Designing a minibinder for a DnaJ domain protein

How does a small protein grip a surface that mixes charge with grease? This largely helical site on the target, a heat shock protein DnaJ domain protein, sets lysines and arginines among acidic, aromatic and aliphatic side chains. Covering nonpolar atoms usually pays, while taking water away from a charge has a cost.

The target sequence is: MQQKKLSPENVYKASRILDLGERASLADIKNRYRKLIKSWHPDKCNDKPEQCREKTKEITWAYEIIVSYCNNYLYSFKKDDIVNNLPVDIQMKERWKKQFMDGHFSL

The starting binder is: NRRKRLRKELRILWRLLLRLDRILDGDDDNDGDIDKIIKDVPDEDPEIGEEMKKLVVENAPSVEDAVDRVMKMFTSVMSAL

In silico complex, binder last:
């Protein structure tokens, strides 16, 4: 069985199953998984509960692959890389602070 | 009859997730008492239900942590099926 094997093909397939964008935080990934398994509860497939179980199994496989990808990700700790990977509101605050400290604005 | 037990665990875990998710989404009041939040969640097998509820609530500092536990347990049970 190689369905849980970490590979580029499996990571990409898993990202499509979870409908992830090109960039997603771990929180986004967890929230997406949660919403998908809620929507595929067996009660949602009244006539064919096997369909919901199979879909949930597929979604869970995808989530496990993505979590493995994230757990093995090599983060960069170069100073310039850090800012670009912070939440957008913090990135904007850092860029504004740098502009202000460089003397572009006076009181 | 391992598969039968796993299916029962999955069902209670799904119900726990739905209950906790209502708190996370802000649909229900959140007083922070996770025991109280999940106490009345239905279980078809009281022994399995109590075991699952205990694992979810034990030393969980927040609803977010309880949800994370349910998701991890759900994932593990689903993978074993």
């Amino acid at each position: 069985m190689q369905q849980k094997k970490l590979s580029p093909e499996n990571v990409y397939k898993a990202s499509r199953i979870l409908d992830l964008g090109e960039r997603a935080s771990l929180a986004d990934i967890k929230n997406r998984y949660r919403k998908l398994i809620k929507s595929w509860h067996p009660d949602k497939c009244n006539d064919k509960p096997e369909q919901c179980r199979e879909k949930t199994k597929e979604i869970t496989w995808a989530y496990e692959i993505i979590v493995s990808y994230c757990n093995n990700y090599l983060y960069s700790f170069k100073k310039d890389d850090i800012v670009n990977n912070l939440p957008v509101d913090i990135q904007m605050k850092e860029r504004w602070k740098k502009q202000f400290m460089d003397g572009h604005f006076s009181l | 009859n391992r598969r039968k037990r796993l299916r029962k665990e999955l069902r209670i875990l799904w119900r726990l997730l739905l209950r906790l998710d209502r708190i996370l989404d802000g649909d229900d009041d959140n007083d922070g008492d996770i025991d109280k939040i999940i106490k009345d969640v239905p279980d078809e097998d009281p022994e399995i239900g109590e075991e699952m509820k205990k694992l979810v609530v034990e030393n969980a500092p927040s609803v977010e942590d309880a949800v994370d536990r349910v998701m991890k347990m759900f994932t593990s049970v689903m993978s074993a099926l």

All structures and outcomes here come from a model's predictions, not from measurements. Every swap is in the binder, and each variant is built on and compared with the baseline, the best design so far.

1. What happens with L17F+M78Q+S79H? Binder L17 rests against target R34 and I37, M78 lies across target T56, K57 and T60, and S79 hydrogen-bonds to target E64. The variant is far less likely to bind, by the model, which cannot place it reliably. A polar glutamine may suit methionine's patch poorly, but the three swaps cannot be separated.

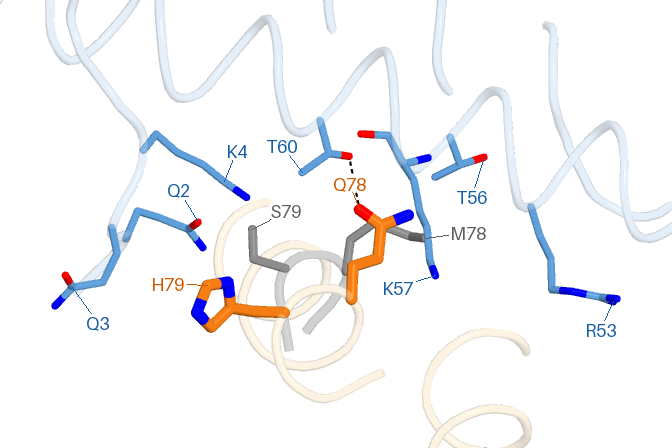
M78Q+S79H near target K4, T56, K57 and T60, with old side chains gray, new ones orange and target residues blue. Only one of the repeated predictions is pictured each time, with dashes for its possible hydrogen bonds; only those that persist from model to model count as bonds in the text.

2. How does D25Q+V67T+T75S fare? Binder D25 pairs with target K38, V67 grazes target R34, and T75 hydrogen-bonds to target Y33 while touching target T60 and E64. The modelled interaction gets weaker. T67 settles against target R34 and S75 bonds to target E64, but losing the original salt bridge and hydrogen bond may outweigh those gains.

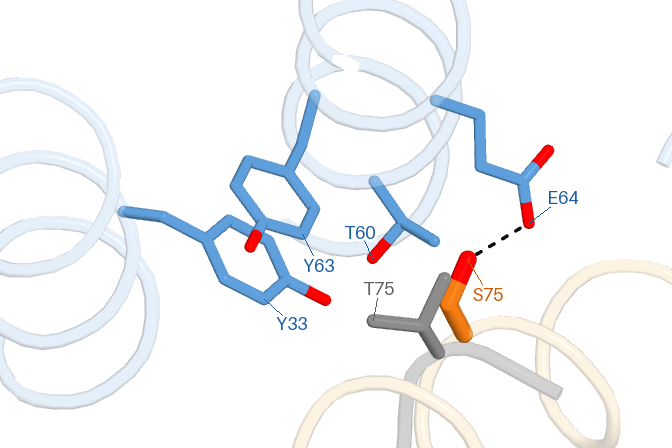
T75S among target Y33, T60, Y63 and E64.

3. What about V67F alone, where valine only brushes target R34? Predicted binding is much weaker, and no dependable arrangement emerges. The ring may be too bulky for this spot on helix 4.

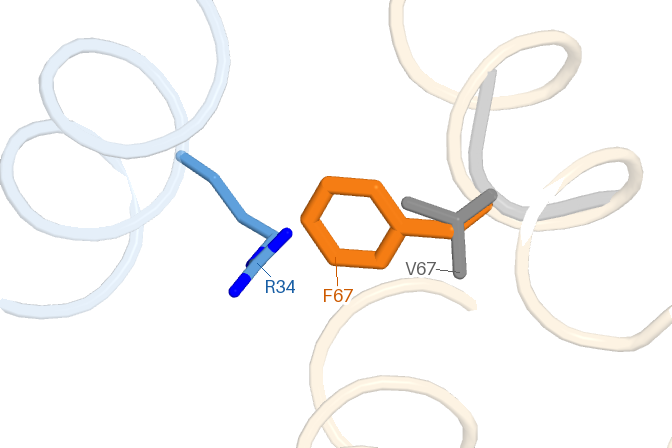
V67F beside target R34, with the variant laid onto the baseline's pose.

4. What does S79D do, given the serine's hydrogen bond to target E64? This variant is predicted to bind more weakly. The aspartate finds a salt bridge with target K4 but also sits near target E64, and repulsion between the acids probably costs more.

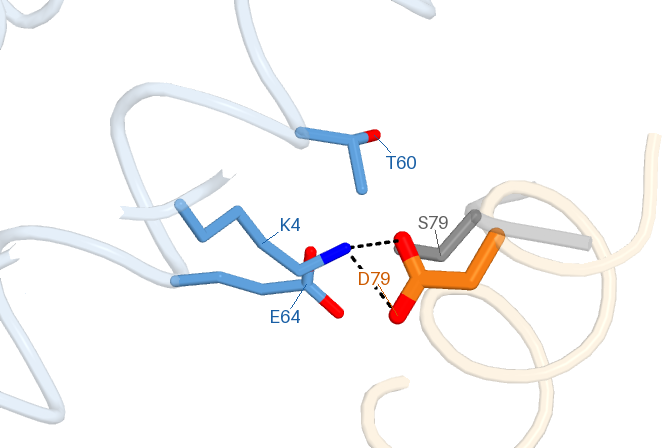
S79D with target K4, T60 and E64.

5. Does a hydroxyl matter in F74Y, on a ring lying against target I37 and T56? The modelled interaction gets stronger, and this variant becomes the baseline. Tyrosine keeps those contacts and hydrogen-bonds to target H41, which plausibly explains the gain. Binder L10 also reaches that histidine, and binder R11 pairs with target D43.

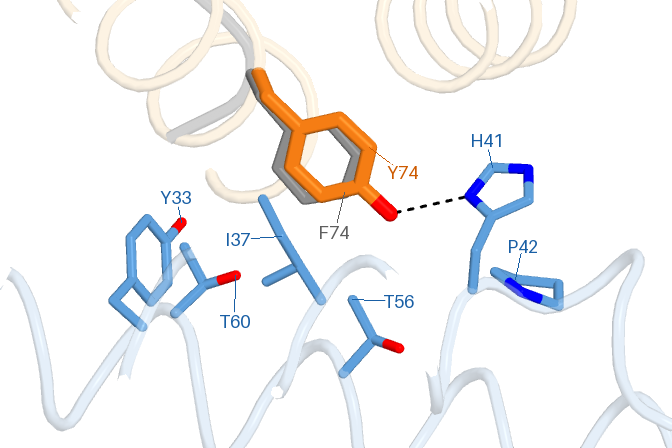
F74Y with target I37, H41 and T56.

6. What follows from L10Q, where leucine now touches target H41? Predicted binding is essentially unchanged, so the baseline keeps leucine. Glutamine makes the same contact, suggesting a tolerant position, although binder Y74 and S79 lose their hydrogen bonds to the target.

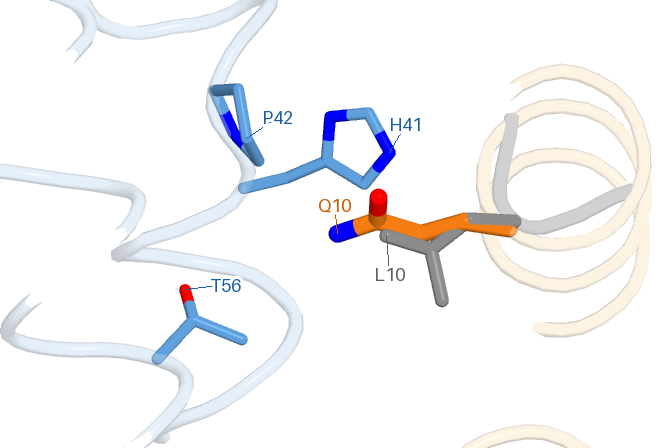
L10Q near target H41, P42 and T56.

7. How does helix 4 respond to M71Q+Y74W+M78E? Binder M71 touches target K30, Y33 and R34; Y74 meets target I37, H41 and T56; and M78 covers target T56, K57 and T60. By the model, binding becomes far less likely, with no trustworthy complex to inspect. Making both methionines polar while enlarging the ring probably disrupts this face.

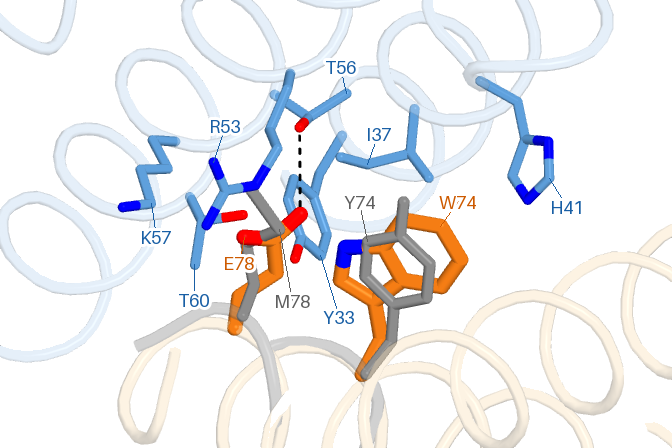
Y74W+M78E facing target I37, H41, T56, K57 and T60.

8. And L17G+L24I+Y74T? Binder L17 contacts target R34, I37 and K38, L24 skims target R34, and Y74 sits against target I37, H41 and T56. The variant is predicted to bind much more weakly, and its placement is uncertain. Glycine and threonine remove considerable contact surface, and glycine may also loosen helix 1.

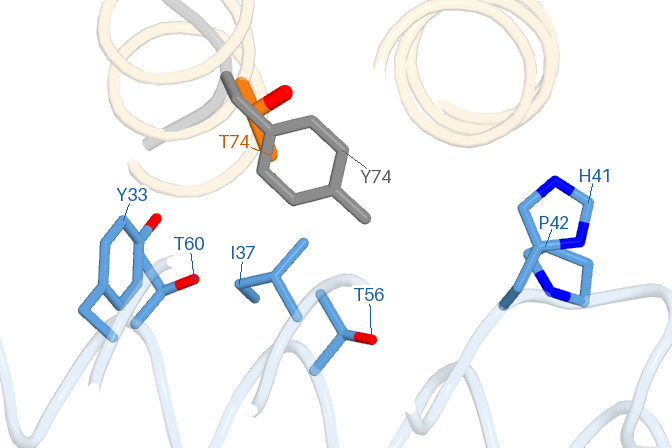
Y74T beside target I37, H41 and T56.

9. What comes of W14F+L17F+P42I? Binder W14 bonds to the backbone of target K38 and touches target H41, D43 and K44. Binder L17 meets target R34, I37 and K38, while binder P42, in helix 2, has no lasting target contact. This variant is predicted to bind more tightly, and all three swaps enter the baseline. F14 nestles among target I37, K38, H41 and K44, and F17 lies along target R34 and K38. Binder E64 and D68 take over from D21 in pairing with target R34. The rings may suit the long hydrocarbon stems of these basic residues, though no single swap can be credited.

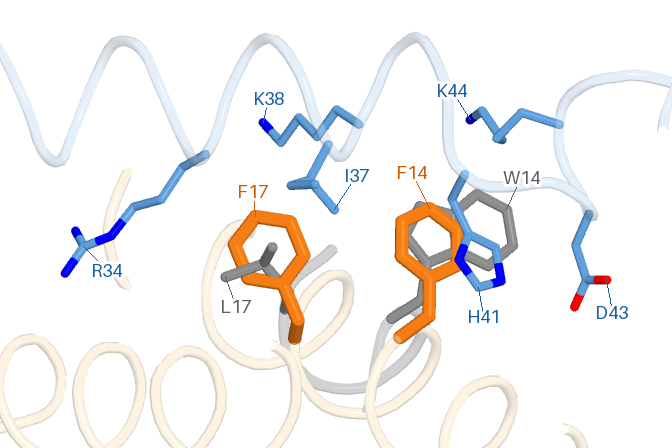
W14F+L17F against target R34, I37, K38, H41 and K44.

10. What does M71Q do by itself, now that methionine rests on target Y33 and I37? The modelled interaction gets far weaker. Glutamine hydrogen-bonds to target R34 and Y63 but leaves target I37, and binder E64 loses its salt bridge. New hydrogen bonds apparently cannot repay the loss of nonpolar contact here.

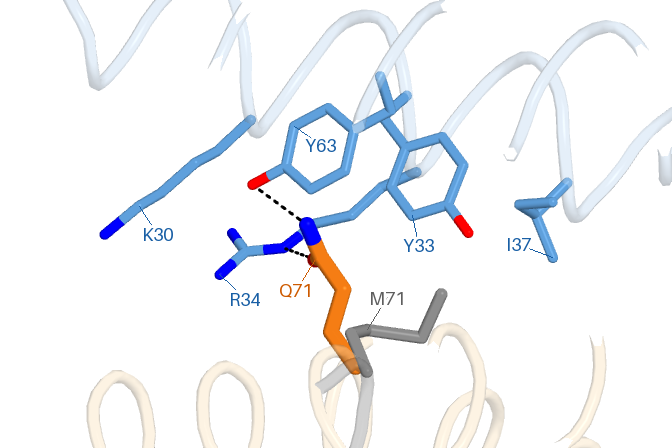
M71Q among target Y33, R34, I37 and Y63.

11. Does L81K matter, at a terminal leucine that scarcely reaches target K57? The model makes this variant much less likely to bind. Lysine finds no steady partner, while binder L10 leaves target H41 and binder E64 loses its pairing with target R34. The local contacts do not explain so large an effect.

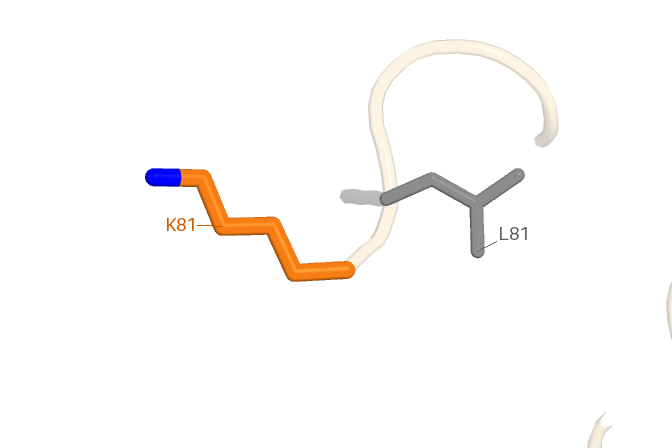
L81K, with the old binder laid onto the new pose and no target residue near enough to draw.

12. How does F17E+L18Q+D25E suit the basic patch? Binder F17 covers target R34 and K38, L18 leans on that lysine, and D25 now only grazes it. Predicted binding is far weaker. The binder shifts, and E17 forms salt bridges with both basic residues, while Q18 and E25 hardly reach the target. This part of the patch seems to favor nonpolar cover over additional charge pairing.

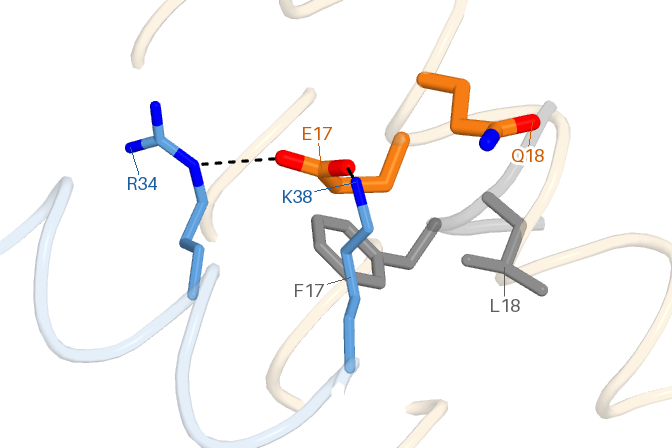
F17E+L18Q beside target R34 and K38.

13. What of Y74R, replacing the ring that touches target I37 and T56 and bonds to target H41? Binding is far less likely, by the model, and no reliable pose appears. Arginine can donate hydrogen bonds, but its flexible, charged side chain probably fits this partly nonpolar niche badly.

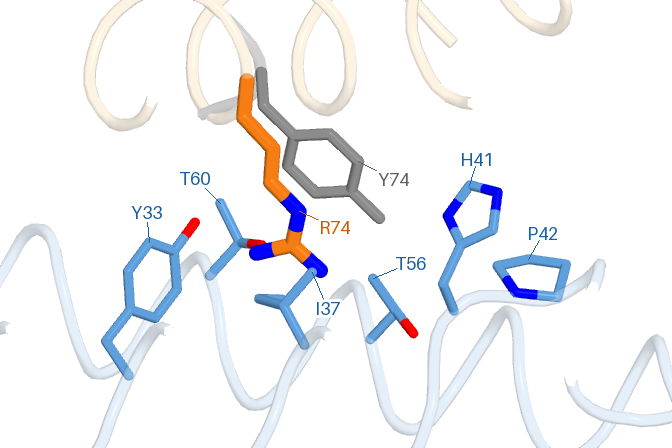
Y74R near target I37, H41 and T56, with the variant laid onto the baseline's pose.

14. What happens when R11A shortens the arginine lying against target D43? The variant is predicted to bind more weakly. Alanine only brushes target H41 and D43. Binder F14 and R15 pick up contacts with that aspartate, but apparently do not make up for the missing side chain.

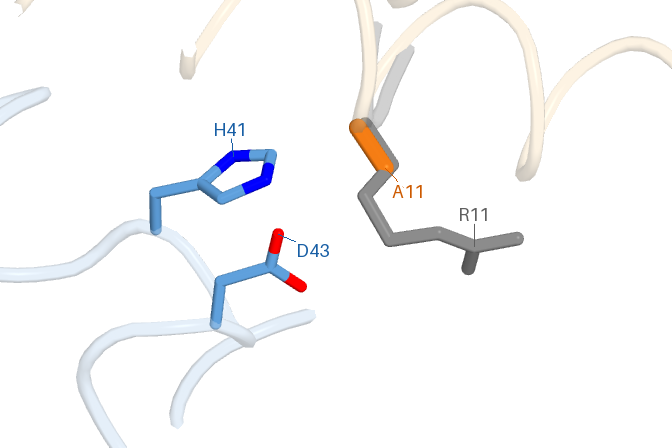
R11A with target H41 and D43.

15. How does F17D alone fare, putting an acid where the ring covers target R34 and K38? The modelled interaction weakens sharply, leaving the binder's position unresolved. As with the variant carrying glutamate here, opposite charge seems a poor substitute for a broad nonpolar surface.

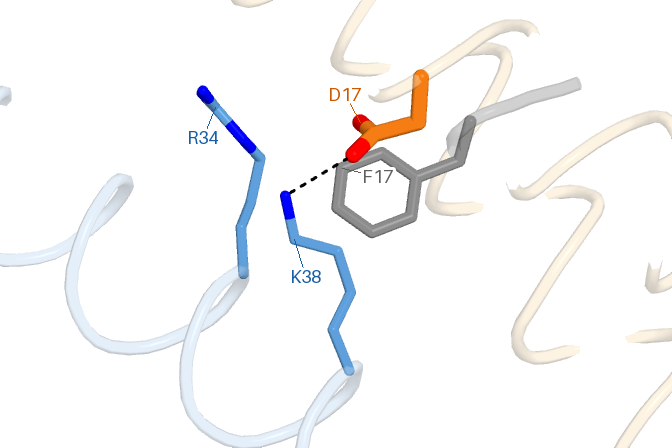
F17D beside target R34 and K38.

16. Where does R7D+T75V+S79Y lead? Binder R7 touches target R53 despite their like charges, while T75 and S79 hydrogen-bond to target Y33 and E64, respectively. Much weaker binding is predicted. In a shifted pose, D7 has no steady contact, V75 touches target T60, and Y79 meets target K57. The lost hydrogen bonds may have helped align helix 4.

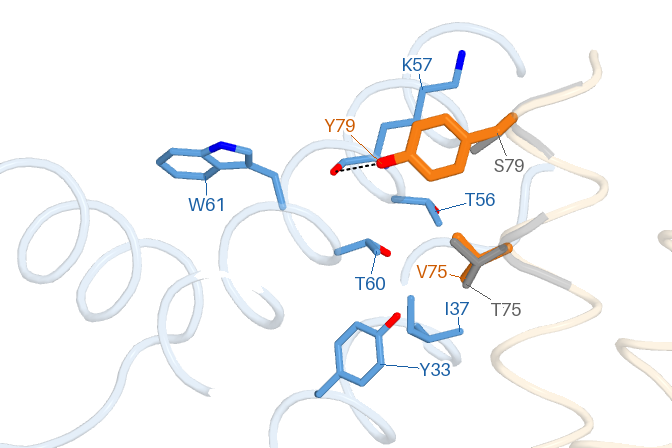
T75V+S79Y near target Y33, K57 and T60, with the old binder laid onto the new pose.

17. What results from L13Y+L24H+M71L? Binder L13 has no consistent target contact, L24 skims target R34, and M71 rests on target Y33 and I37. The variant is far less likely to bind, by the model. Y13 and H24 add no contacts, L71 no longer reaches target I37, and binder L10 and R11 lose their partners. Methionine's shape may matter as well as its greasiness, though the other swaps could contribute.

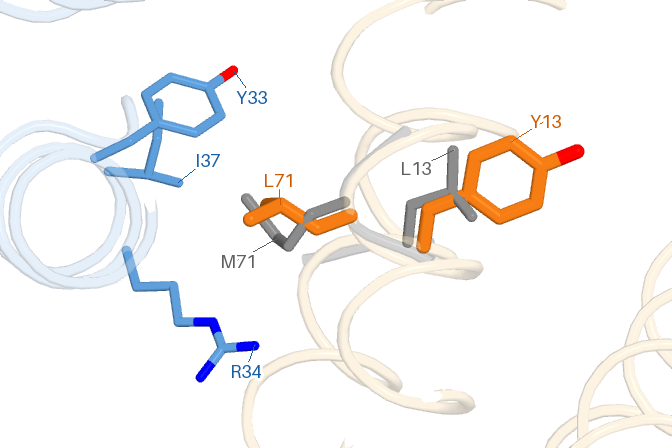
M71L+L13Y with target Y33, R34 and I37.

The best design is variant 9, which carries W14F+L17F+P42I+F74Y, has a confidently modelled interface and is predicted to bind far more tightly than the start: NRRKRLRKELRILFRLFLRLDRILDGDDDNDGDIDKIIKDVIDEDPEIGEEMKKLVVENAPSVEDAVDRVMKMYTSVMSAL

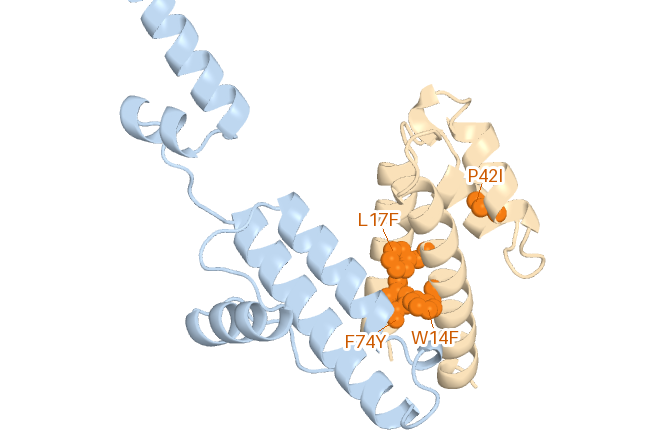
The whole final complex, with the target pale blue, the binder pale orange and side chains that differ from the start as orange spheres.

So what does this target want? The predictions favor nonpolar contact from binder helices 1 and 4, edged with polar partners. On helix 1, F14, F17 and L18 cover the surface around target R34, I37 and K38, while the long R11 reaches target D43. On helix 4, the favored set is methionine at 71 against target Y33 and I37, tyrosine at 74 bonding to target H41, and methionine at 78, although that position is never tested alone. Small hydroxyl side chains at binder 75 and 79 bond to target Y33 and E64, and binder D21, E64 and D68 pair with the target's basic residues.

In the binder, the predictions argue against acids at 17 or 79, a bulky ring at 67, glutamine at 71, arginine at 74 and, for unclear reasons, lysine at 81. Above all, they favor polar bonds that add to nonpolar contact over those that replace it.